# Antibody Fv edits against Schistosomatidae NADH dehydrogenase [ubiquinone] 1 alpha subcomplex subunit 2

Target: MAKFGAKVRELRFLVAHTAPSSAGIRDFISRHYLSLKSANPHVKFMIRESEGITPKVFARYEMGKEDYISVANNTADDIISRLKTLDRV

Starting Fv, numbered sequentially along each chain: VH: QVQLVQSGAEVKKPGASVKVSCKAFGYTFTDYNIHWVRQAPGQGLEWVGWINLESGGTKYAQKFQGRVTMTRDTSISTAYMELSRLRSDDTAVYYCARTNHYDPADGLDVWGQGTMVTVSS VL: DIQMTQSPSSVSASVGDRVTIACRASQDIGNELNWYQQRPGKAPQLLIYAAKNNPSGVPSRFSGSGSGTDFTLTINSLQPEDFATYYCQQDYISSHTFGGGTKLEIK

The predicted pose of the binder on its target:
């Protein structure tokens, strides 16, 4: 499971309850979220749910910086791989 | 009713700074991000960055790193963009525009009227 | 960053014509592509979101299509108010990028 550098302070997962575009991130959360959280005790983890939204993962870094990726229609495996792009060392 | 109203035109000398404001009306300010987009005369649209109005978190285009600061004052529903060490090629109309990542229609759906910033010696 | 390439850069057409405008992304962006219309002297306005969806108030003569890397905006039966510049824009990653624009002029 991915380990994030010390500069990553928070990850926020935006998820739709039922929309097909969030099927992969729902699958990711059900199978991998707790492992990811356990591997990264320095990171605050949040899930925000809203019907019909495009699923995204936001990162907050030191110095008030943010980034995100869209994970719409990604599989859980796609999401595991793409989360690495939010890492900052 | 829903609108973004920007501060007036600015004329600056090279090396100066400019701070443009963008005031929101008719909606819950912190539900949205504000993007700043500029357009040099006769040119296309260029993304400058965004600010998360709830958290204050920012992302800037690489070209503007170290020269731009985006802030907000939630008490007056106003976002700001400050651009420093101005050069003549910063001459452009600067737009603010909103998006809501919690809305299915999450493009830049409302734009300010634009603020002309002219940088000349 | 993701580069967005629009073609053509300009097009001349007559009222009633059908016009297509292309936008290509440098990588797969799924359907995370928006289109904007900018009339001379005005701010841009959102025309299409998520590649194919018309926001409220946008006429059905505007339609978007495509996914992945290749996207098209089609304007059926041009009206006088449609002569403007059109921009595509990706929001697949947080570093948004716009295409170079396509100017639609009256013939």

All structures and outcomes here are computed predictions, and real binding may differ.

## Light S94G

Light Ser94 in CDR-L3 lies against target Asp67 and Tyr68, hydrogen bonding to Asp67 and pairing backbones with Tyr68. The S94G mutant is expected to bind far less avidly than the baseline, which is the best design so far and here the starting Fv. It has no reliable pose. Glycine removes the hydroxyl and probably loosens the backbone that pairs with the target strand.

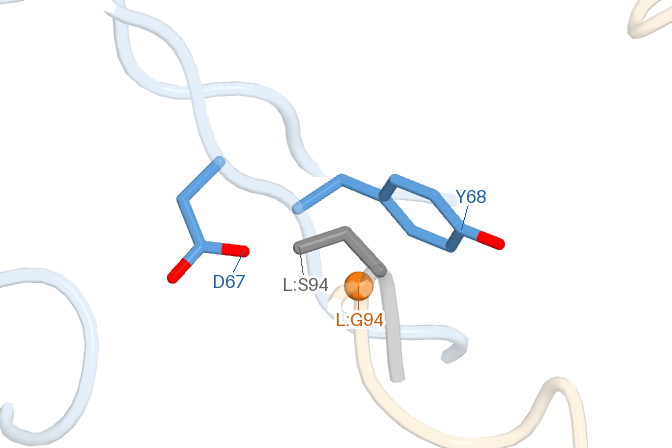
Light S94G, with the old side chain in gray, the new residue in orange, and target Asp67 and Tyr68 in blue. Dashes in these pictures mark polar contacts in a single prediction; the text goes by what most predictions agree on, which may be fewer bonds.

## Heavy K59R and light S94Y

Heavy Lys59 in CDR-H2 forms a salt bridge with target Asp67, also a partner of light Ser94, and sits near target Arg88. Put simply, K59R with S94Y is predicted to make the binder stick far less tightly. Its placement is uncertain. Tyrosine may crowd the strand, or arginine may sit badly beside target Arg88, but the effects cannot be separated.

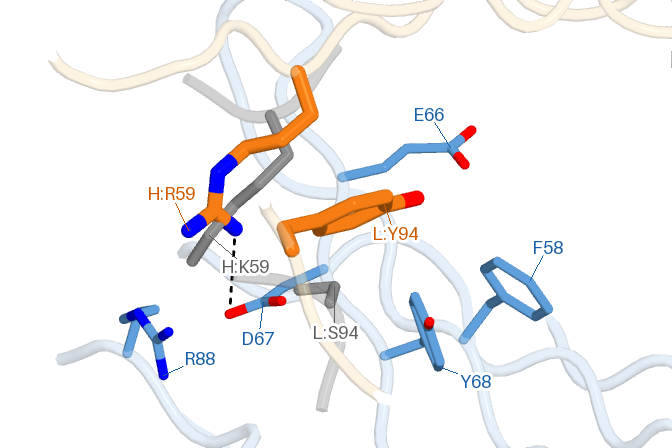
Light S94Y and heavy K59R with target Phe58, Glu66, Asp67, Tyr68 and Arg88.

## Heavy P104D

Heavy Pro104 in CDR-H3 rests on Gly52 in a target loop. The P104D change greatly hurts predicted binding, and no convincing complex forms. Proline probably holds CDR-H3 in shape, whereas aspartate is more flexible and brings a charge that is costly to bury.

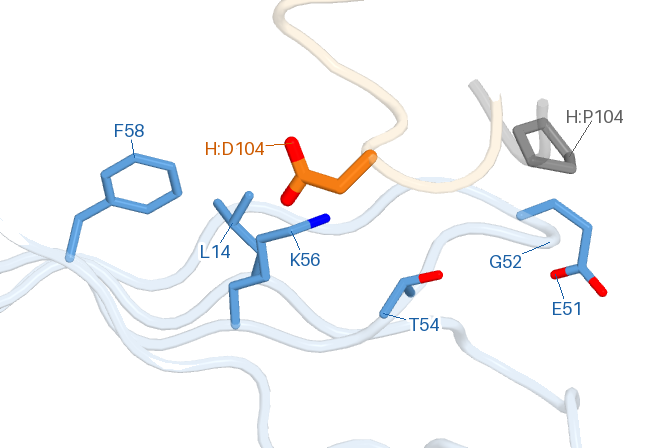
Heavy P104D, overlaid on the baseline pose, with target Glu51, Gly52, Thr54 and Lys56.

## Heavy Y102G

Heavy Tyr102 in CDR-H3 covers target Leu14 and Arg48 and makes a backbone hydrogen bond to target Ser50. Y102G is a predicted regression from the baseline. The mutant cannot be placed with confidence, but losing the ring likely leaves that patch uncovered.

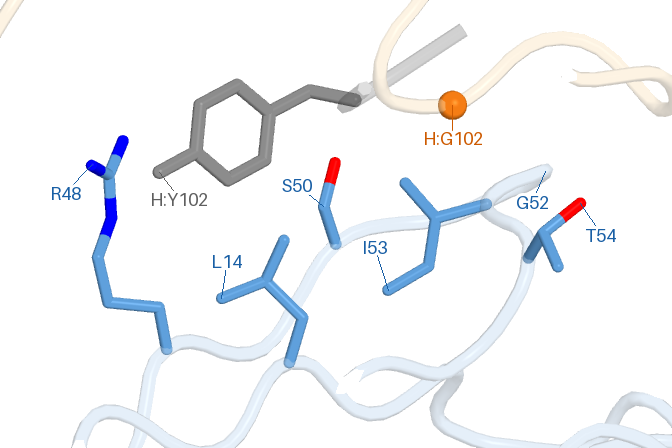
Heavy Y102G near target Leu14, Arg48 and Ser50.

## Heavy D106N and light I93W

Heavy Asp106 in CDR-H3 forms a salt bridge with target Lys56, while light Ile93 in CDR-L3 grazes target Tyr68, Ile69 and Arg82. D106N with I93W is modelled as strongly unfavorable. No dependable pose emerges. The cause could be the neutralized charge, the bulky indole or both.

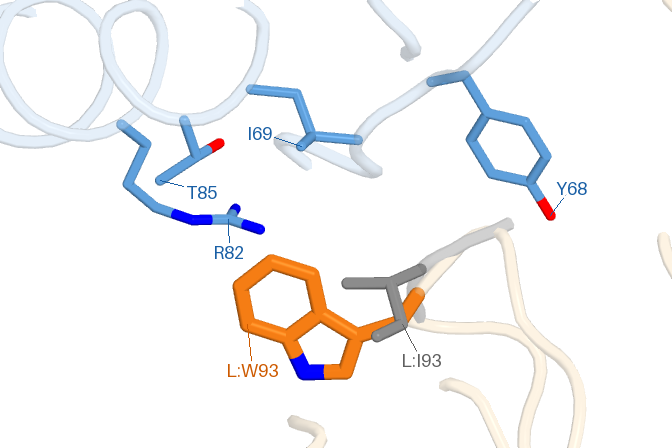
Light I93W beside target Tyr68, Ile69, Arg82 and Thr85.

## Heavy Y102V

Valine replaces the heavy Tyr102 ring that lies across target Leu14 and Arg48. The Y102V mutant is expected to bind less avidly than the baseline. Valine only brushes target Ser50, Gly52 and Ile53. Heavy His101 also loses its hold on target Lys56, and heavy Thr58 loses its side-chain hydrogen bond to target Gly64. A short hydrophobic side chain apparently lacks the reach needed here.

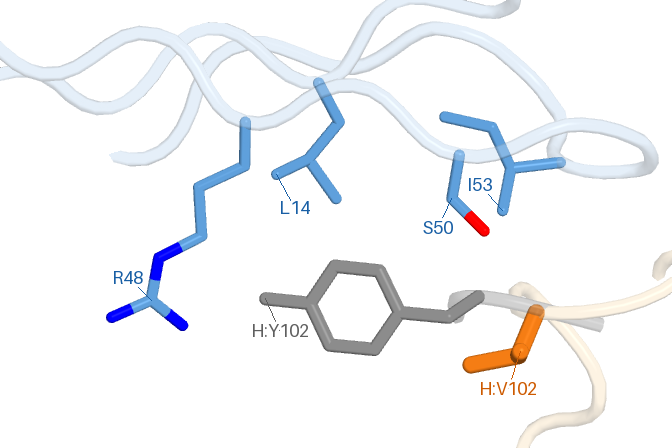
Heavy Y102V with target Leu14, Arg48, Ser50 and Ile53.

## Heavy P104N and light S94W

Heavy Pro104 touches target Gly52, and light Ser94 fits against target Asp67 and Tyr68. In short, P104N with S94W is predicted to loosen the binder's grip greatly. The binding geometry is unresolved. A slacker CDR-H3 and an oversized residue against the strand are both plausible causes.

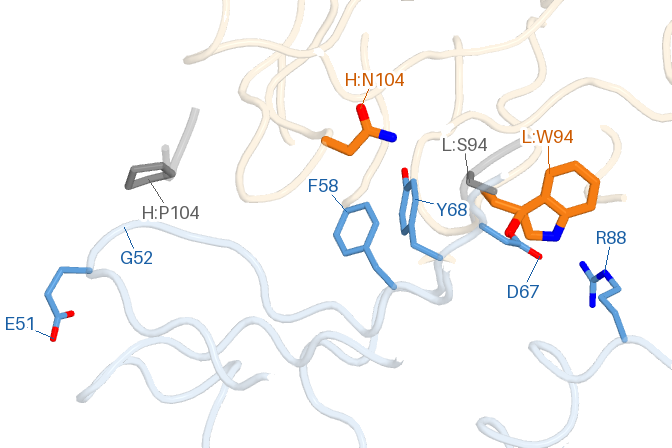
Light S94W and heavy P104N with target Glu51, Gly52, Asp67 and Tyr68.

## Light D91Y and light S94Y

In CDR-L3, light Asp91 makes a backbone hydrogen bond to target Tyr68, which light Ser94 also holds. Together, D91Y and S94Y severely hurt computed binding, leaving no trustworthy pose. The added rings may crowd target Tyr68, though neither edit can be blamed alone.

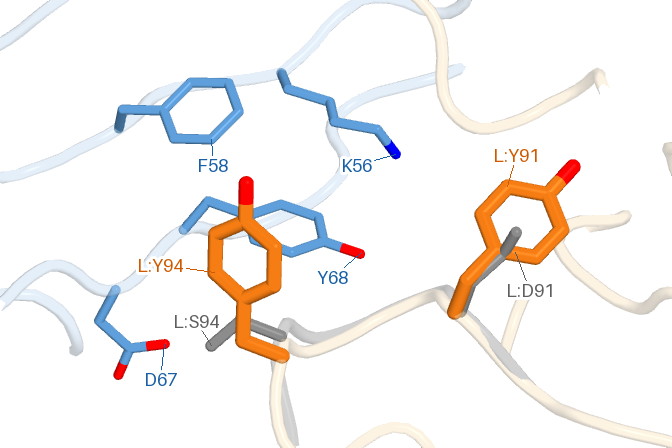
Light S94Y and D91Y with target Lys56, Phe58, Asp67 and Tyr68.

## Heavy N33F

Heavy Asn33 in CDR-H1 has no stable target contact in the baseline, which is still the starting Fv. N33F is a large predicted improvement, and this mutant becomes the baseline. The new ring packs against target Phe58, while heavy Trp50 gives up that contact and heavy His101 loses its hydrogen bond to target Lys56. Replacing an idle polar group with an aromatic partner for Phe58 probably buries enough nonpolar surface to outweigh those losses.

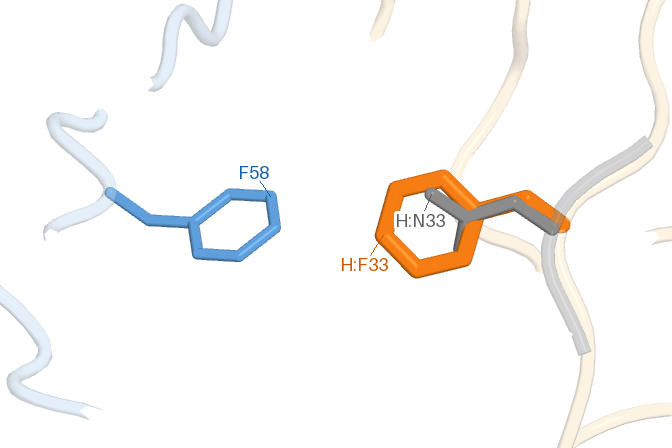
Heavy N33F beside target Phe58.

## Heavy Y102W and light E32H

Heavy Tyr102 lies on target Leu14 and Arg48, and light Glu32 in CDR-L1 hydrogen bonds to target Ser70. Y102W with E32H is computed to be strongly unfavorable. The mutant finds no clear position on the target. Tryptophan may be too wide for the tyrosine's site, or histidine may fail to replace the glutamate's bond.

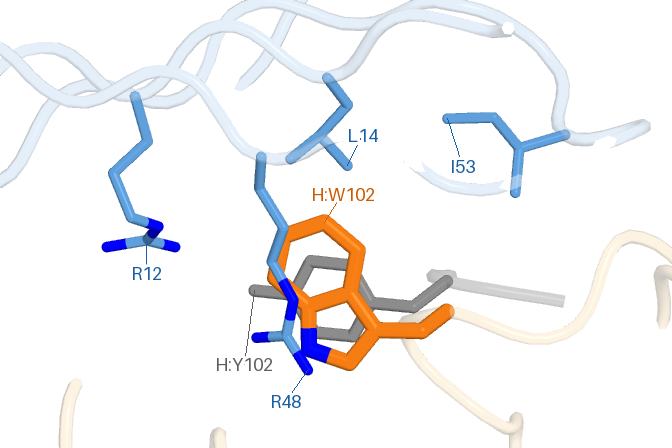
Heavy Y102W, overlaid on the baseline pose, with target Arg12, Leu14, Arg48 and Ile53.

## Heavy S55E and heavy P104D

Heavy Ser55 in CDR-H2 hydrogen bonds to target Glu66, and heavy Pro104 meets target Gly52. The S55E and P104D mutant is expected to bind far less avidly than the baseline. Its contacts are too uncertain to read. P104D was damaging alone and may suffice here, although the new glutamate could also repel target Glu66.

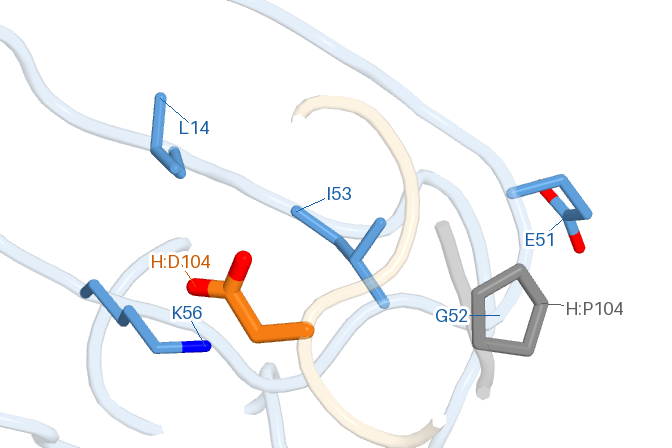
Heavy P104D, overlaid on the baseline pose, with target Glu51, Gly52, Ile53 and Lys56.

## Heavy N52F and heavy H101V

Heavy Asn52 in CDR-H2 hydrogen bonds to target Glu66, while heavy His101 in CDR-H3 nestles against target Lys56, Phe58 and Tyr68. Put simply, N52F with H101V makes the modelled binder stick far less tightly.

Heavy Phe52 reaches target Phe58 instead of Glu66, and heavy Val101 merely skims target Thr54. Heavy Phe33 and Trp50 gain packing on target Tyr68 and Asp67, respectively, but light Asp91 and Tyr92 lose their backbone bonds to target Tyr68 and Ser70. The Fv seems to shift, gaining nonpolar contact that does not repay the lost hydrogen bonds.

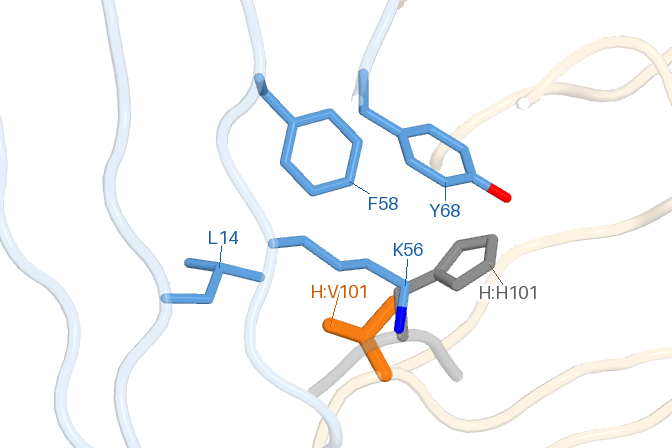
Heavy H101V with target Leu14, Lys56, Phe58 and Tyr68.

## Heavy N52K and light H96M

Heavy Asn52 hydrogen bonds to target Glu66, as light His96 in CDR-L3 does to target Tyr68. The N52K and H96M changes greatly hurt predicted binding, and no credible pose results. Lysine complements the glutamate's charge but may be too long, while methionine is a poor substitute for histidine's hydrogen bonding.

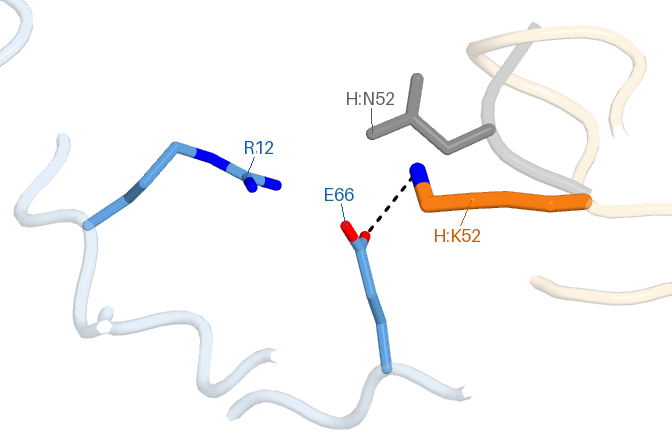
Heavy N52K near target Arg12 and Glu66.

## Heavy T58H and light Y92Q

Heavy Thr58 in CDR-H2 pairs backbones with target Gly64 and Glu66. Light Tyr92 in CDR-L3 does so with target Ser70, packs against Ser70 and Arg82, and hydrogen bonds to Arg82 on the target's helix. T58H with Y92Q is predicted to be strongly unfavorable.

Heavy His58 keeps the threonine's bonds and adds packing on target Gly64. Light Gln92 retains only the backbone pairing, and light Ser94 loses packing on target Asp67. The missing tyrosine ring is the likelier cause, though that edit is not isolated.

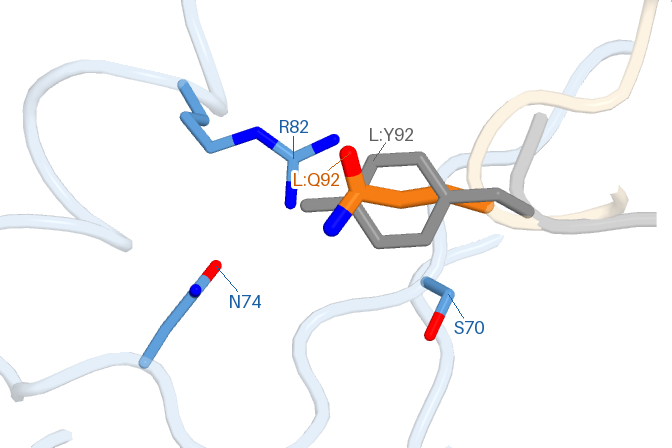
Light Y92Q with target Ser70, Asn74 and Arg82.

## Heavy T99H and light N31S

Neither heavy Thr99 in CDR-H3 nor light Asn31 in CDR-L1 consistently touches the target. T99H with N31S is a predicted improvement, and both edits join the baseline.

Heavy His99 lightly touches target Lys56 and Tyr68, while light Ser31 still has no steady partner. Heavy His101 regains its hydrogen bond to target Lys56, and heavy Trp50 and Asn52 gain packing on target Asp67 and Glu66, respectively. A salt bridge from heavy Glu54 to target Arg48 disappears, as does a side-chain bond from light Ser94 to the target Tyr68 backbone. The benefit may come indirectly from settling the loops, and neither edit can take sole credit.

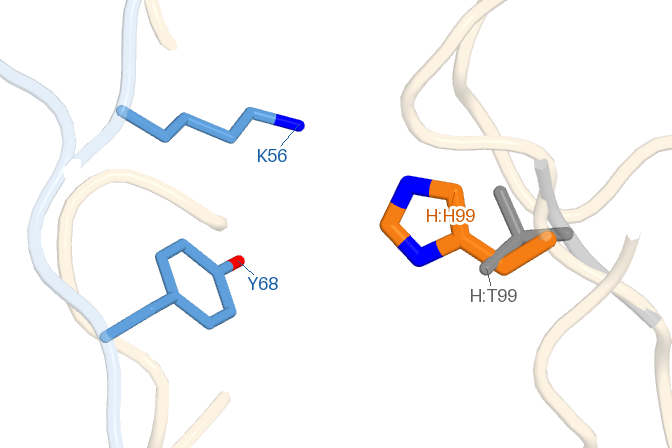
Heavy T99H beside target Lys56 and Tyr68.

## Light P55A

Light Pro55 in CDR-L2 makes no lasting target contact. The P55A mutant is expected to bind about as well as the baseline and is not kept. Alanine also stays clear of the target, which probably explains the indifference.

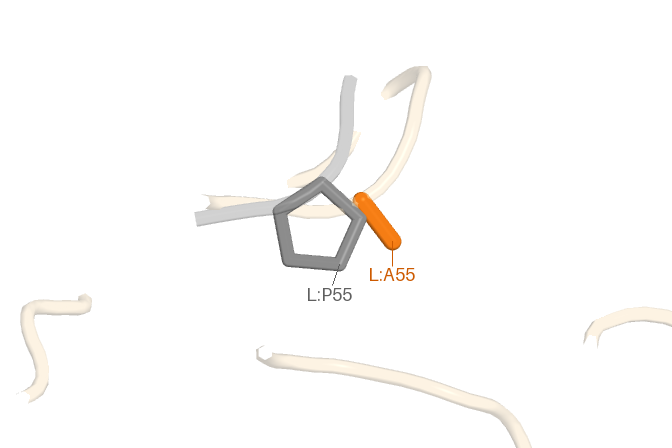
Light P55A, with no target residue near enough to draw.

## Light I93M

Light Ile93 only grazes target Tyr68 and Arg82. In short, I93M is predicted to leave the binder sticking much as before, and the baseline stands. Methionine brushes target Tyr68, while light Glu32, Tyr92 and Ser94 lose packing on target Ser70, Arg82 and Asp67, respectively. The contacts do not explain why these losses cost so little.

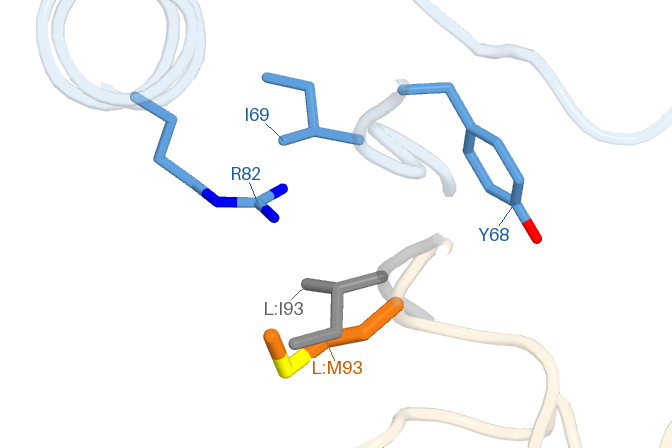
Light I93M with target Tyr68, Ile69 and Arg82.

## Light S94L

Light Ser94 hydrogen bonds to target Asp67 and to the backbone of target Tyr68. The S94L change sharply hurts modelled binding and is dropped. Leucine still leans on Asp67 but makes neither bond. Taken with the glycine mutant and the paired edits involving aromatics, this suggests that the position needs both small size and a hydroxyl.

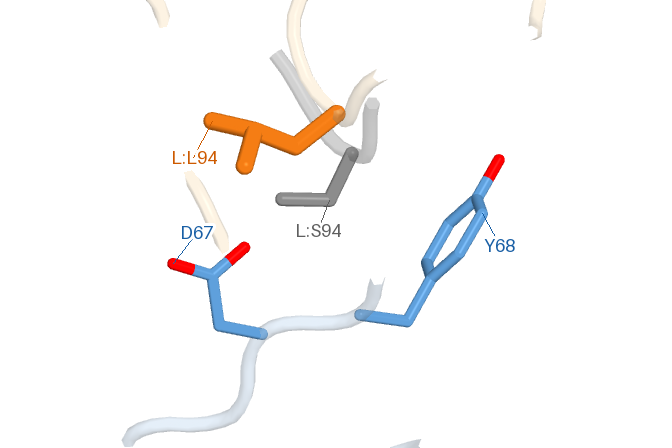
Light S94L beside target Asp67 and Tyr68.

## The design with heavy N33F, heavy T99H and light N31S

The best design overall carries these three edits. It is predicted to bind far better than the starting Fv, with moderate confidence in the modelled interface.

Final Fv: VH: QVQLVQSGAEVKKPGASVKVSCKAFGYTFTDYFIHWVRQAPGQGLEWVGWINLESGGTKYAQKFQGRVTMTRDTSISTAYMELSRLRSDDTAVYYCARHNHYDPADGLDVWGQGTMVTVSS VL: DIQMTQSPSSVSASVGDRVTIACRASQDIGSELNWYQQRPGKAPQLLIYAAKNNPSGVPSRFSGSGSGTDFTLTINSLQPEDFATYYCQQDYISSHTFGGGTKLEIK

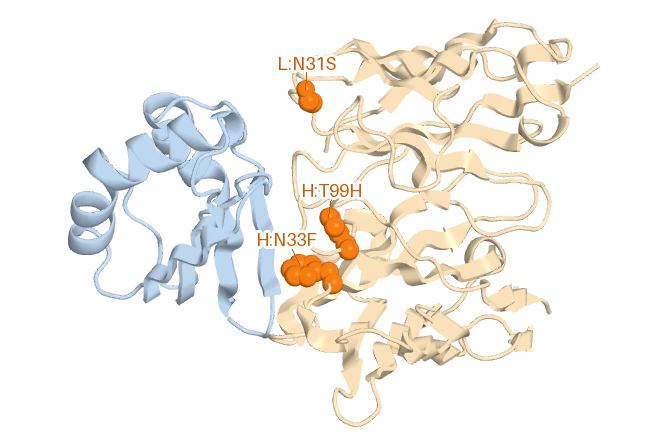
The final complex, with the target in pale blue, the binder in pale orange and side chains that differ from the start as orange spheres.

## What the predictions favor

The predictions favor a precise polar fit along the target strand from Glu66 to Ser70. Heavy Thr58 and light Tyr92 and Ser94 pair with its backbone. Heavy Asn52 and Ser55 bond to target Glu66, heavy Lys59 and light Ser94 to target Asp67, and light Asp91 and His96 to target Tyr68. Nearby, acidic heavy Asp106 meets target Lys56. Among these binder positions, only light 94 is tested alone, and it prefers serine.

Beside this strand, the predictions favor aromatic cover: heavy Phe33 on target Phe58, heavy Tyr102 on target Leu14 and Arg48, and probably light Tyr92 on target Arg82. CDR-H3 does best with heavy Pro104 and His101 retained, and with heavy His99 introduced alongside light Ser31.

Light 55 tolerates alanine and light 93 tolerates methionine, without predicted gain. The edits to avoid are glycine or bulky residues at light 94, small residues at heavy 102, aspartate at heavy 104 and, less certainly, trading established hydrogen bonds for hydrophobic bulk.